Mutating a nanobody against a DUF192 domain-containing protein

The target is a DUF192 domain-containing protein from Actinomycetes: MARRWRDGAATLRTPQAEVPLRVAASYRARTRGLLGETGIEGALLLTPASSVHTVRMRFAIDVAYLDLKLRVVAVRTMRPGRIGRPRLLARHVLEAEAGALARWGVRRGVTLEVG

The starting nanobody, numbered sequentially rather than by an antibody scheme: DVQLVESGGGLVQPGGSLRLSCAASGFTFSLNFMGWFRQAPGKEREFIGGIDLLGIGTYYAVSVKGRFTISRDNSKNTLYLQMNSLRPEDTAVYYCAALPGPGGLGEEFYDYWGQGTLVTVSS

Predicted structure:
């Protein structure tokens, strides 16, 4: 059986950082995402997910698209009010404050750990 | 109490058309990417198309592109599938499915499913 993700707190490990992570795995948590928030500390992981939207969000975010093995396949900055298209290889979407992914060394080809 | 209820299935001759509807309740329809899937006898369920929450982005499997059109009416909480130029290989049970926000093209992304409606294409 593949890893079964559950809502809750975790730690994101990158080559340059360990940061607090919220996991949104349930329907309700993935629907909520960052709606109603004015910013984020650490990161939010949406799983399963192959795209992201920022409709009704109040701030820009950085997003990383992760394949099944948590390898970064793409990184984007998204302004509020945008809808991203589904990406064929993406199985998770990681969201963070704009600029944060670069500071943490999160770039295409990097494999992340969640613990 | 989430429900997705498909309707509009039936028997149709090759070359014919059908329009399927999926009535949604118990969740915020307009915040969901919606998908259509089908399962032919003896086969695995396959993704045939999807539509984003605003109805702007649509996605189709190669086997149905150009023949099927997906649309939605967020004011009526209803998803539609217009099927034209139907072929015997389109015979299947058709399912609508919902996932929150982001979108996804495989069944593993979808949380809510309808019970299905049978479409039979036969001469």
């Amino acid at each position: 059986m593949a890893r079964r993700w559950r809502d809750g707190a975790a730690t994101l490990r990158t080559p340059q950082a360990e940061v607090p992570l919220r996991v949104a795995a349930s329907y309700r948590a993935r629907t909520r995402g960052l709606l109603g928030e004015t910013g984020i500390e650490g990161a939010l992981l949406l799983t399963p997910a192959s795209s992201v939207h920022t409709v009704r969000m109040r701030f820009a975010i950085d997003v990383a698209y992760l394949d099944l093995k948590l390898r970064v396949v793409a990184v984007r900055t998204m302004r509020p009010g945008r809808i991203g298209r589904p990406r064929l290889l993406a199985r998770h979407v990681l969201e963070a404050e704009a600029g944060a992914l670069a500071r943490w060394g999160v770039r295409r080809g990097v494999t992340l750990e969640v613990g | 109490d989430v429900q997705l209820v498909e309707s509009g299935g039936g028997l149709v001759q090759p070359g014919g058309s059908l329009r399927l509807s999926c009535a949604a309740s118990g969740f915020t329809f307009s915040l969901n990417f919606m998908g259509w899937f089908r399962q032919a006898p003896g086969k695995e369920r396959e993704f045939i198309g999807g539509i984003d929450l605003l109805g702007i982005g649509t996605y189709y499997a190669v086997s149905v592109k150009g023949r099927f059109t997906i649309s939605r009416d967020n004011s009526k909480n209803t998803l539609y599938l217009q099927m034209n130029s139907l072929r015997p290989e389109d015979t299947a049970v058709y399912y609508c499915a919902a996932l929150p926000g982001p979108g996804g093209l495989g069944e593993e992304f979808y949380d809510y499913w309808g019970q299905g409606t049978l479409v039979t294409v036969s001469s």

All structures and binding effects here are computational predictions, and none comes from an experiment.

What happens if we change proline 102 to serine in the binder's CDR3 loop?

Result: Predicted affinity increases, and this mutant becomes the current lead. Pro102 rests against the target's Ser51 and Val52, whereas Ser102 stays against Ser51 and hydrogen-bonds to it through its backbone. Removing the proline ring frees a backbone NH and loosens the loop, which may help it meet this polar stretch.

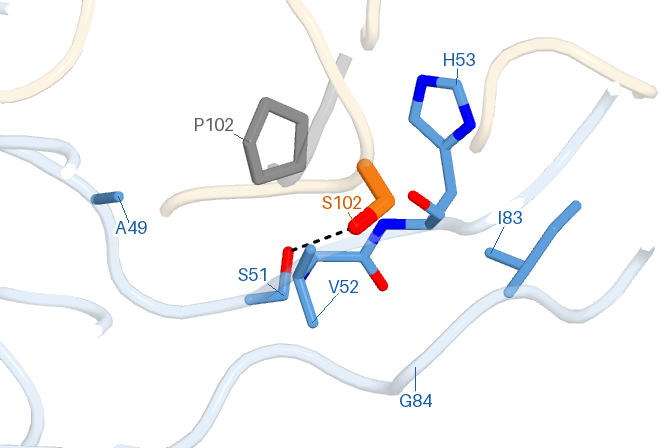
Proline 102 to serine, with the old side chain gray, the new one orange and target residues, including Ser51 and Val52, blue. Only one of the repeated predictions is pictured each time, with dashes for its possible hydrogen bonds; the description keeps to bonds found in a majority of the models.

How does the binder respond to changing leucine 53 to proline in CDR2?

Result: It is predicted to bind far more weakly. Leu53 lies against the target's His53 and Ile83, while proline finds no lasting contact. The likely cost is lost nonpolar packing, perhaps with a distorted loop.

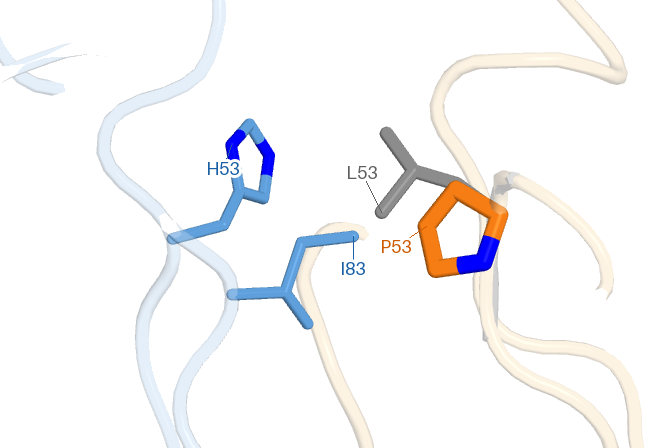
Leucine 53 to proline, beside the target's His53 and Ile83.

What about tyrosine 112 to glutamate, at the end of CDR3?

Result: Predicted affinity decreases sharply. Either side chain touches the target's Tyr27, but a carboxylate is probably a poor substitute for an aromatic partner. The binder's Asn32 also stops packing against Tyr27, and contacts gained with the target's Val55 and Ser50 do not compensate.

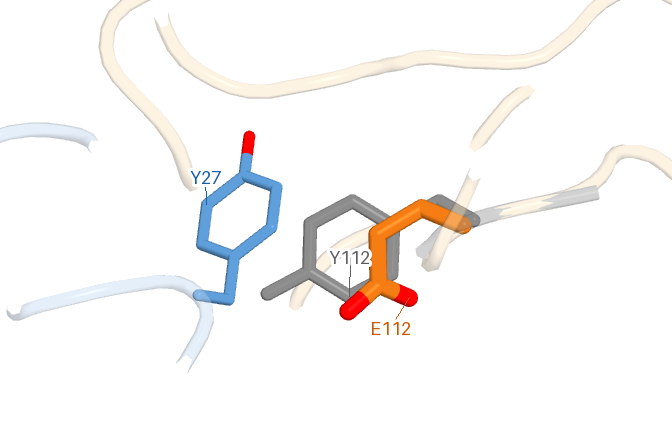
Tyrosine 112 to glutamate, beside the target's Tyr27.

Does changing serine 30 to aspartate in CDR1 make a difference?

Result: Predicted binding is essentially unchanged, and the current lead keeps serine. Neither residue holds a consistent contact with the target, so there appears to be little to gain or lose.

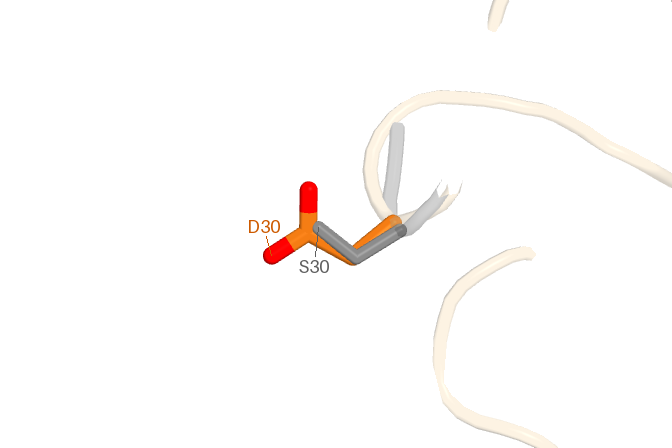
Serine 30 to aspartate, with no target residue near enough to draw.

What would you expect from phenylalanine 109 to serine in CDR3?

Result: The mutation is predicted to weaken binding greatly. The phenyl ring nestles among the target's Pro48, Ala49, Ser50 and Arg91, whereas serine only grazes the target's Arg30 and Pro48. The binder's Ser102 also loses its backbone hydrogen bond to the target's Ser51. A small polar side chain seems unable to cover this patch.

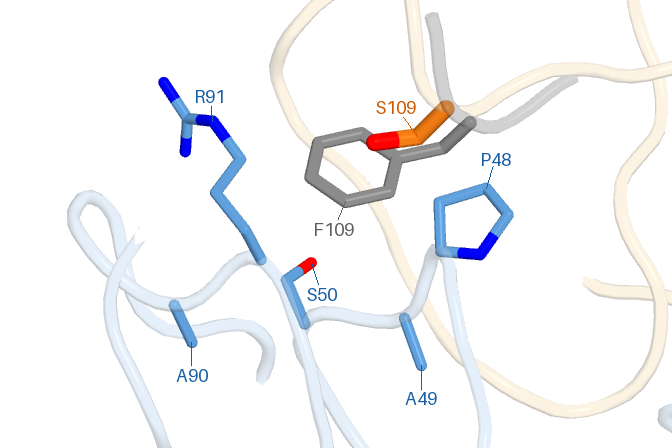
Phenylalanine 109 to serine, with the target's Pro48, Ala49, Ser50 and Arg91.

Suppose we change leucine 99 to glutamine, near the start of CDR3. What follows?

Result: This mutant outperforms the current lead in silico and replaces it, carrying Ser102 along. Both leucine and glutamine merely brush the target's Tyr27, so direct contact does not explain the gain. Elsewhere, the binder's Leu31 reaches the target's Arg56, and its Gly103 forms a backbone-to-backbone hydrogen bond with the target's Ser51, while Ser102 loses a bond to that residue. The effect may be indirect, through how the loops settle.

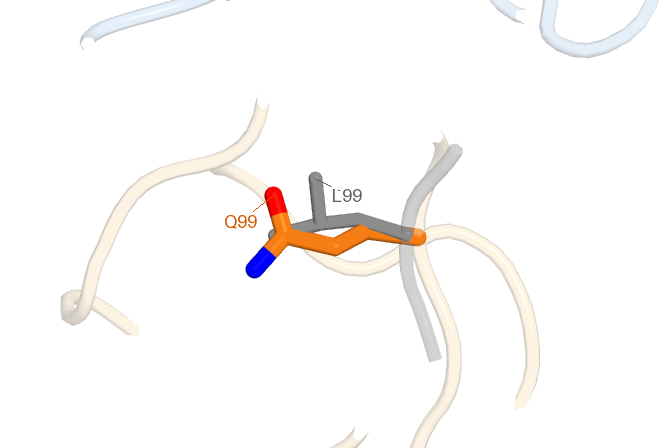
Leucine 99 to glutamine, with no target residue near enough to draw.

How does leucine 105 to tryptophan, in the middle of CDR3, fare?

Result: Predicted affinity decreases, so leucine stays. Tryptophan keeps the contact with the target's Pro86 and extends to its Leu88, and the loop gains hydrogen bonds to the target's Ser50 and Ser51. These contacts do not account for the decline, though the bulky ring may be awkward to accommodate.

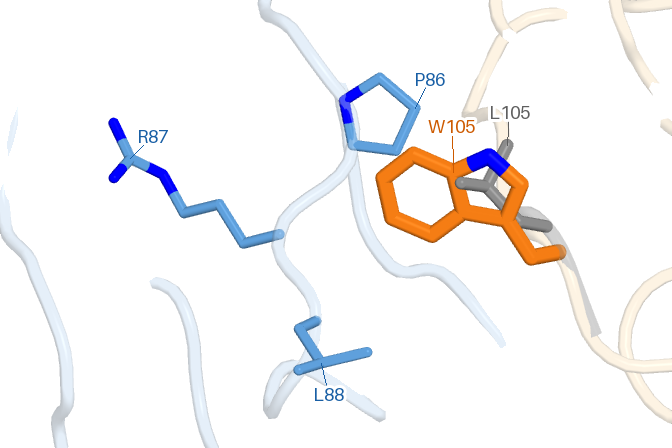
Leucine 105 to tryptophan, near the target's Pro86, Arg87 and Leu88.

What does proline 100 to glutamate do in the same loop?

Result: The mutant underperforms in silico by a wide margin. Like proline, glutamate lies against the target's Tyr27, Arg30 and Thr31, but it forms no salt bridge with the arginine, and the binder's Leu31 loses contact with Thr31. Trading a rigid nonpolar ring for an unpaired charge is a plausible cause.

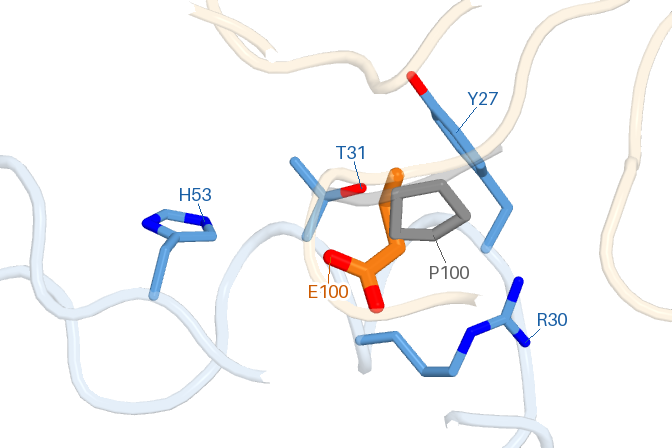
Proline 100 to glutamate, with the target's Tyr27, Arg30 and Thr31.

And if we change proline 100 to histidine?

Result: This too is predicted to weaken binding greatly. Histidine hydrogen-bonds to the target's Arg30 and the backbone of its Pro48, and touches its Ala49, but gives up proline's contact with Tyr27. The new polar bonds apparently cannot replace proline's fit or its restraint on the loop.

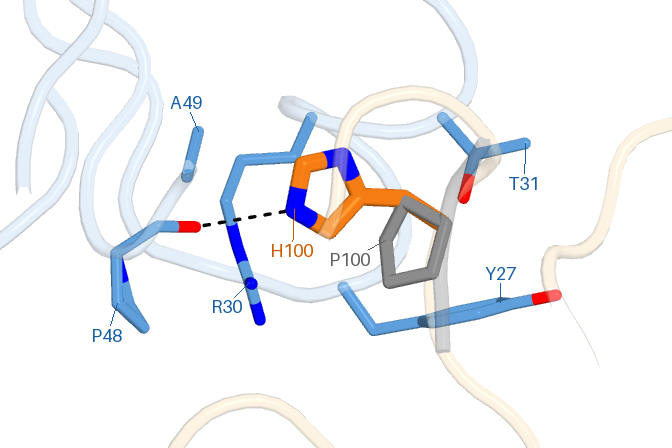
Proline 100 to histidine, among the target's Tyr27, Arg30, Thr31, Pro48 and Ala49.

Back in CDR1, what comes of serine 30 to glutamate?

Result: Predicted affinity stays about level, and the mutation is not kept. In the current lead, Ser30 now hydrogen-bonds to the target's Arg56, and glutamate makes a salt bridge there instead. The cost of pulling water away from the charges may cancel their attraction.

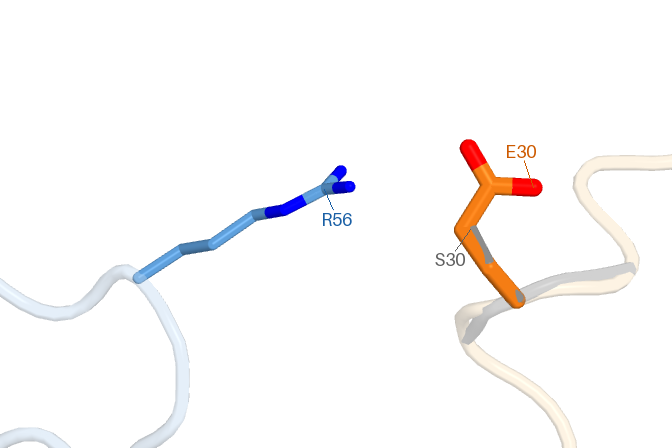
Serine 30 to glutamate, beside the target's Arg56.

Where does phenylalanine 109 to isoleucine leave the binder?

Result: It is predicted to bind much more weakly. Isoleucine retains the target's Pro48 and Ala49 but misses Ser50 and Arg91. The binder's Phe33 and Leu105 also come away from the target's Pro86, although Ser102 picks up the target's Val52. Hydrophobicity alone seems insufficient without the ring's reach and flat face.

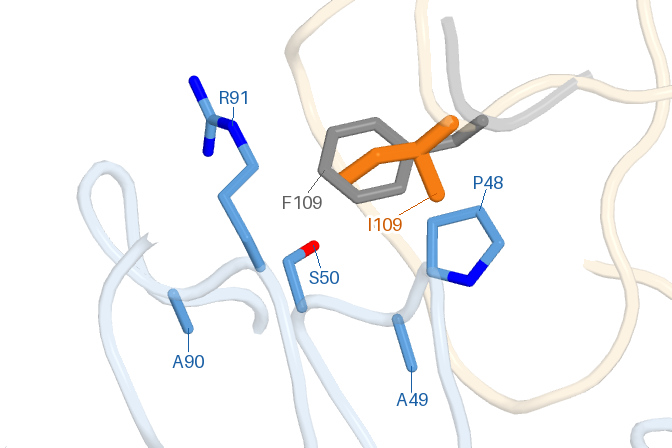
Phenylalanine 109 to isoleucine, with the target's Pro48, Ala49, Ser50 and Arg91.

What is the effect of proline 100 to aspartate in CDR3?

Result: Predicted affinity decreases steeply. The mutant cannot be placed reliably on the target, so there are no new contacts to interpret. Alongside glutamate and histidine, it suggests that proline's compact ring suits the surface formed by the target's helical Tyr27, Arg30 and Thr31.

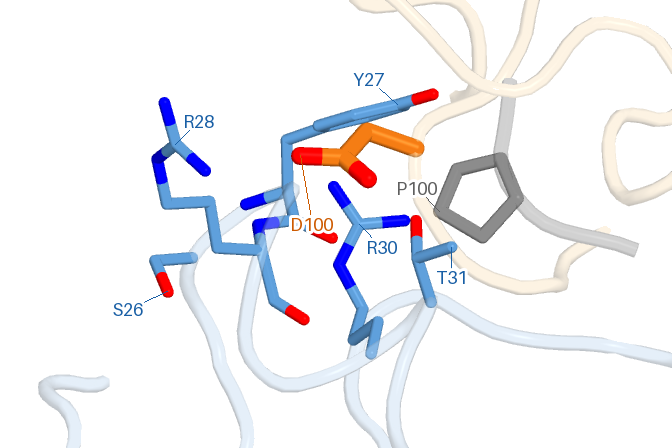
Proline 100 to aspartate, laid onto the earlier design's pose near the target's Tyr27, Arg30 and Thr31.

How about glycine 103 to serine, further along CDR3?

Result: The mutant underperforms the current lead in silico. Serine preserves backbone hydrogen bonding to the target's Ser50 and Ser51, but the binder's Phe33 loses contact with the target's Pro86. Glycine may let the loop make those bonds without disturbing nearby packing.

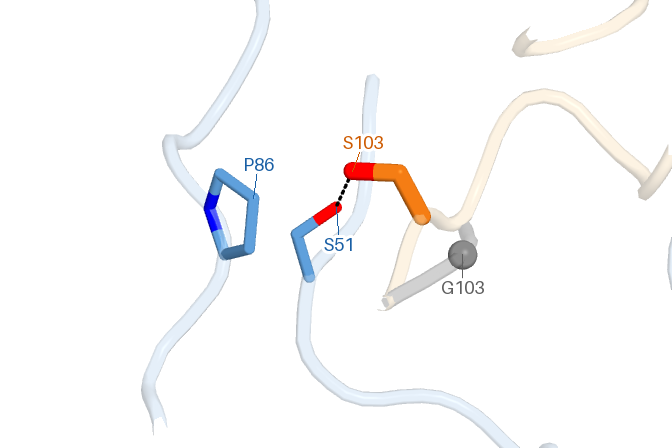
Glycine 103 to serine, near the target's Ser51 and Pro86.

Next door, what happens on changing serine 102 to tryptophan?

Result: A large decrease in affinity is predicted. Ser102 pairs its backbone with those of the target's Ser50 and Ser51. Tryptophan spreads over the target's Ser51, His53, Ile83 and Pro86, but loses the Ser50 bond. The binder also loses Gly103's backbone pairing with Ser51, and the packing of Leu31 and Phe33 against the target's Thr31 and Pro86, respectively. The large ring probably makes its contacts by displacing its neighbors.

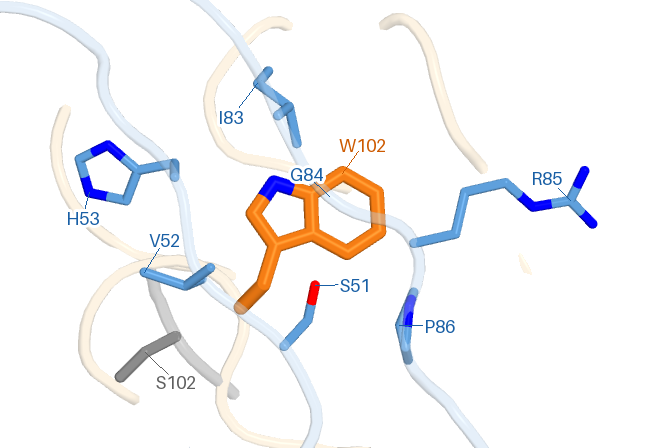
Serine 102 to tryptophan, among target residues including Ser51, His53, Ile83 and Pro86.

What would you predict for asparagine 32 to tyrosine in CDR1?

Result: The mutant underperforms badly in silico. Asn32 both hydrogen-bonds to the target's Tyr27 and rests against it. With tyrosine, no trustworthy bound arrangement emerges, so crowding by the larger side chain is only a possible explanation.

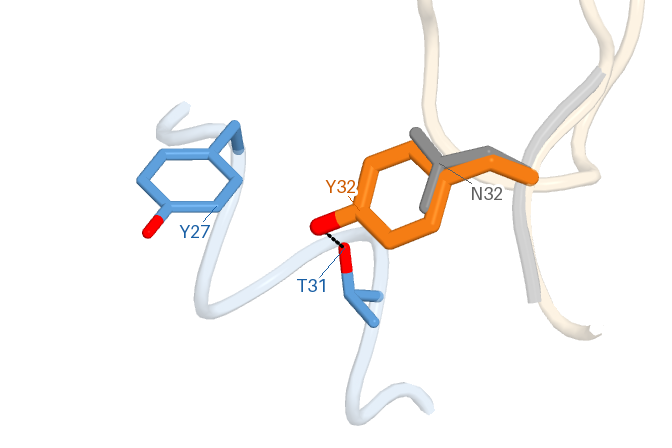
Asparagine 32 to tyrosine, beside the target's Tyr27 and Thr31.

How does the binder take phenylalanine 109 to histidine?

Result: The mutation is predicted to weaken binding, though less severely than serine or isoleucine here. Histidine touches the target's Ala49 and hydrogen-bonds to its Ser50, but no longer lies against Pro48 or Arg91, and the binder's Gly103 loses its bond to Ser50. A flat ring may preserve part of the fit, even when smaller and more polar.

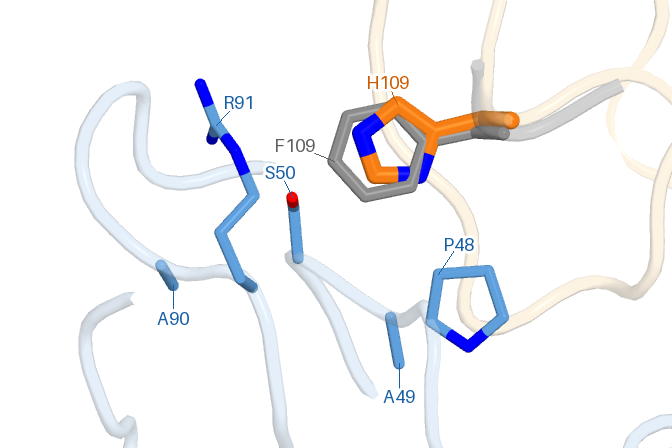
Phenylalanine 109 to histidine, with the target's Pro48, Ala49, Ser50 and Arg91.

The best design overall combines proline 102 to serine with leucine 99 to glutamine. It is predicted to bind far more tightly than the starting nanobody, and its interface is modelled with confidence.

Its sequence is: DVQLVESGGGLVQPGGSLRLSCAASGFTFSLNFMGWFRQAPGKEREFIGGIDLLGIGTYYAVSVKGRFTISRDNSKNTLYLQMNSLRPEDTAVYYCAAQPGSGGLGEEFYDYWGQGTLVTVSS

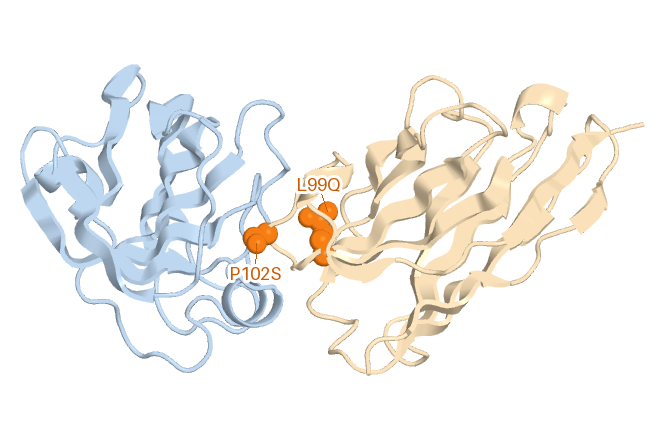
The final complex, with the target pale blue, the binder pale orange and the changed side chains, Gln99 and Ser102, as orange spheres.

So what does this target want from a binder? Around its helical Tyr27, Arg30 and Thr31, the predictions favor a binder with a rigid proline at 100, a small hydrogen-bonding asparagine at 32 and an aromatic tyrosine at 112. The target's patch of Pro48, Ala49, Ser50 and Arg91 is best served by a broad nonpolar ring, the binder's Phe109, while its His53, Val55 and Ile83 suit the binder's aliphatic Leu53.

Along the target's Ser50 and Ser51, the predictions favor small residues that offer their backbone, the binder's Ser102 and Gly103. They also prefer leucine to tryptophan at binder position 105, beside the target's Pro86, and glutamine to leucine at 99, probably for indirect reasons. The binder's Glu108 and Asp111 form modelled salt bridges with the target's Arg91 and Arg30, respectively, though no mutant tests their worth, and an acidic residue at binder position 30 brings no clear benefit.

The predictions argue against bulk at binder positions 102 and 105, proline at 53 or 102, acidic residues or histidine at 100, and giving up the rings at 109 and 112. They favor a snug nonpolar fit around a loop free to hydrogen-bond through its backbone, even over alternatives that touch more of the target.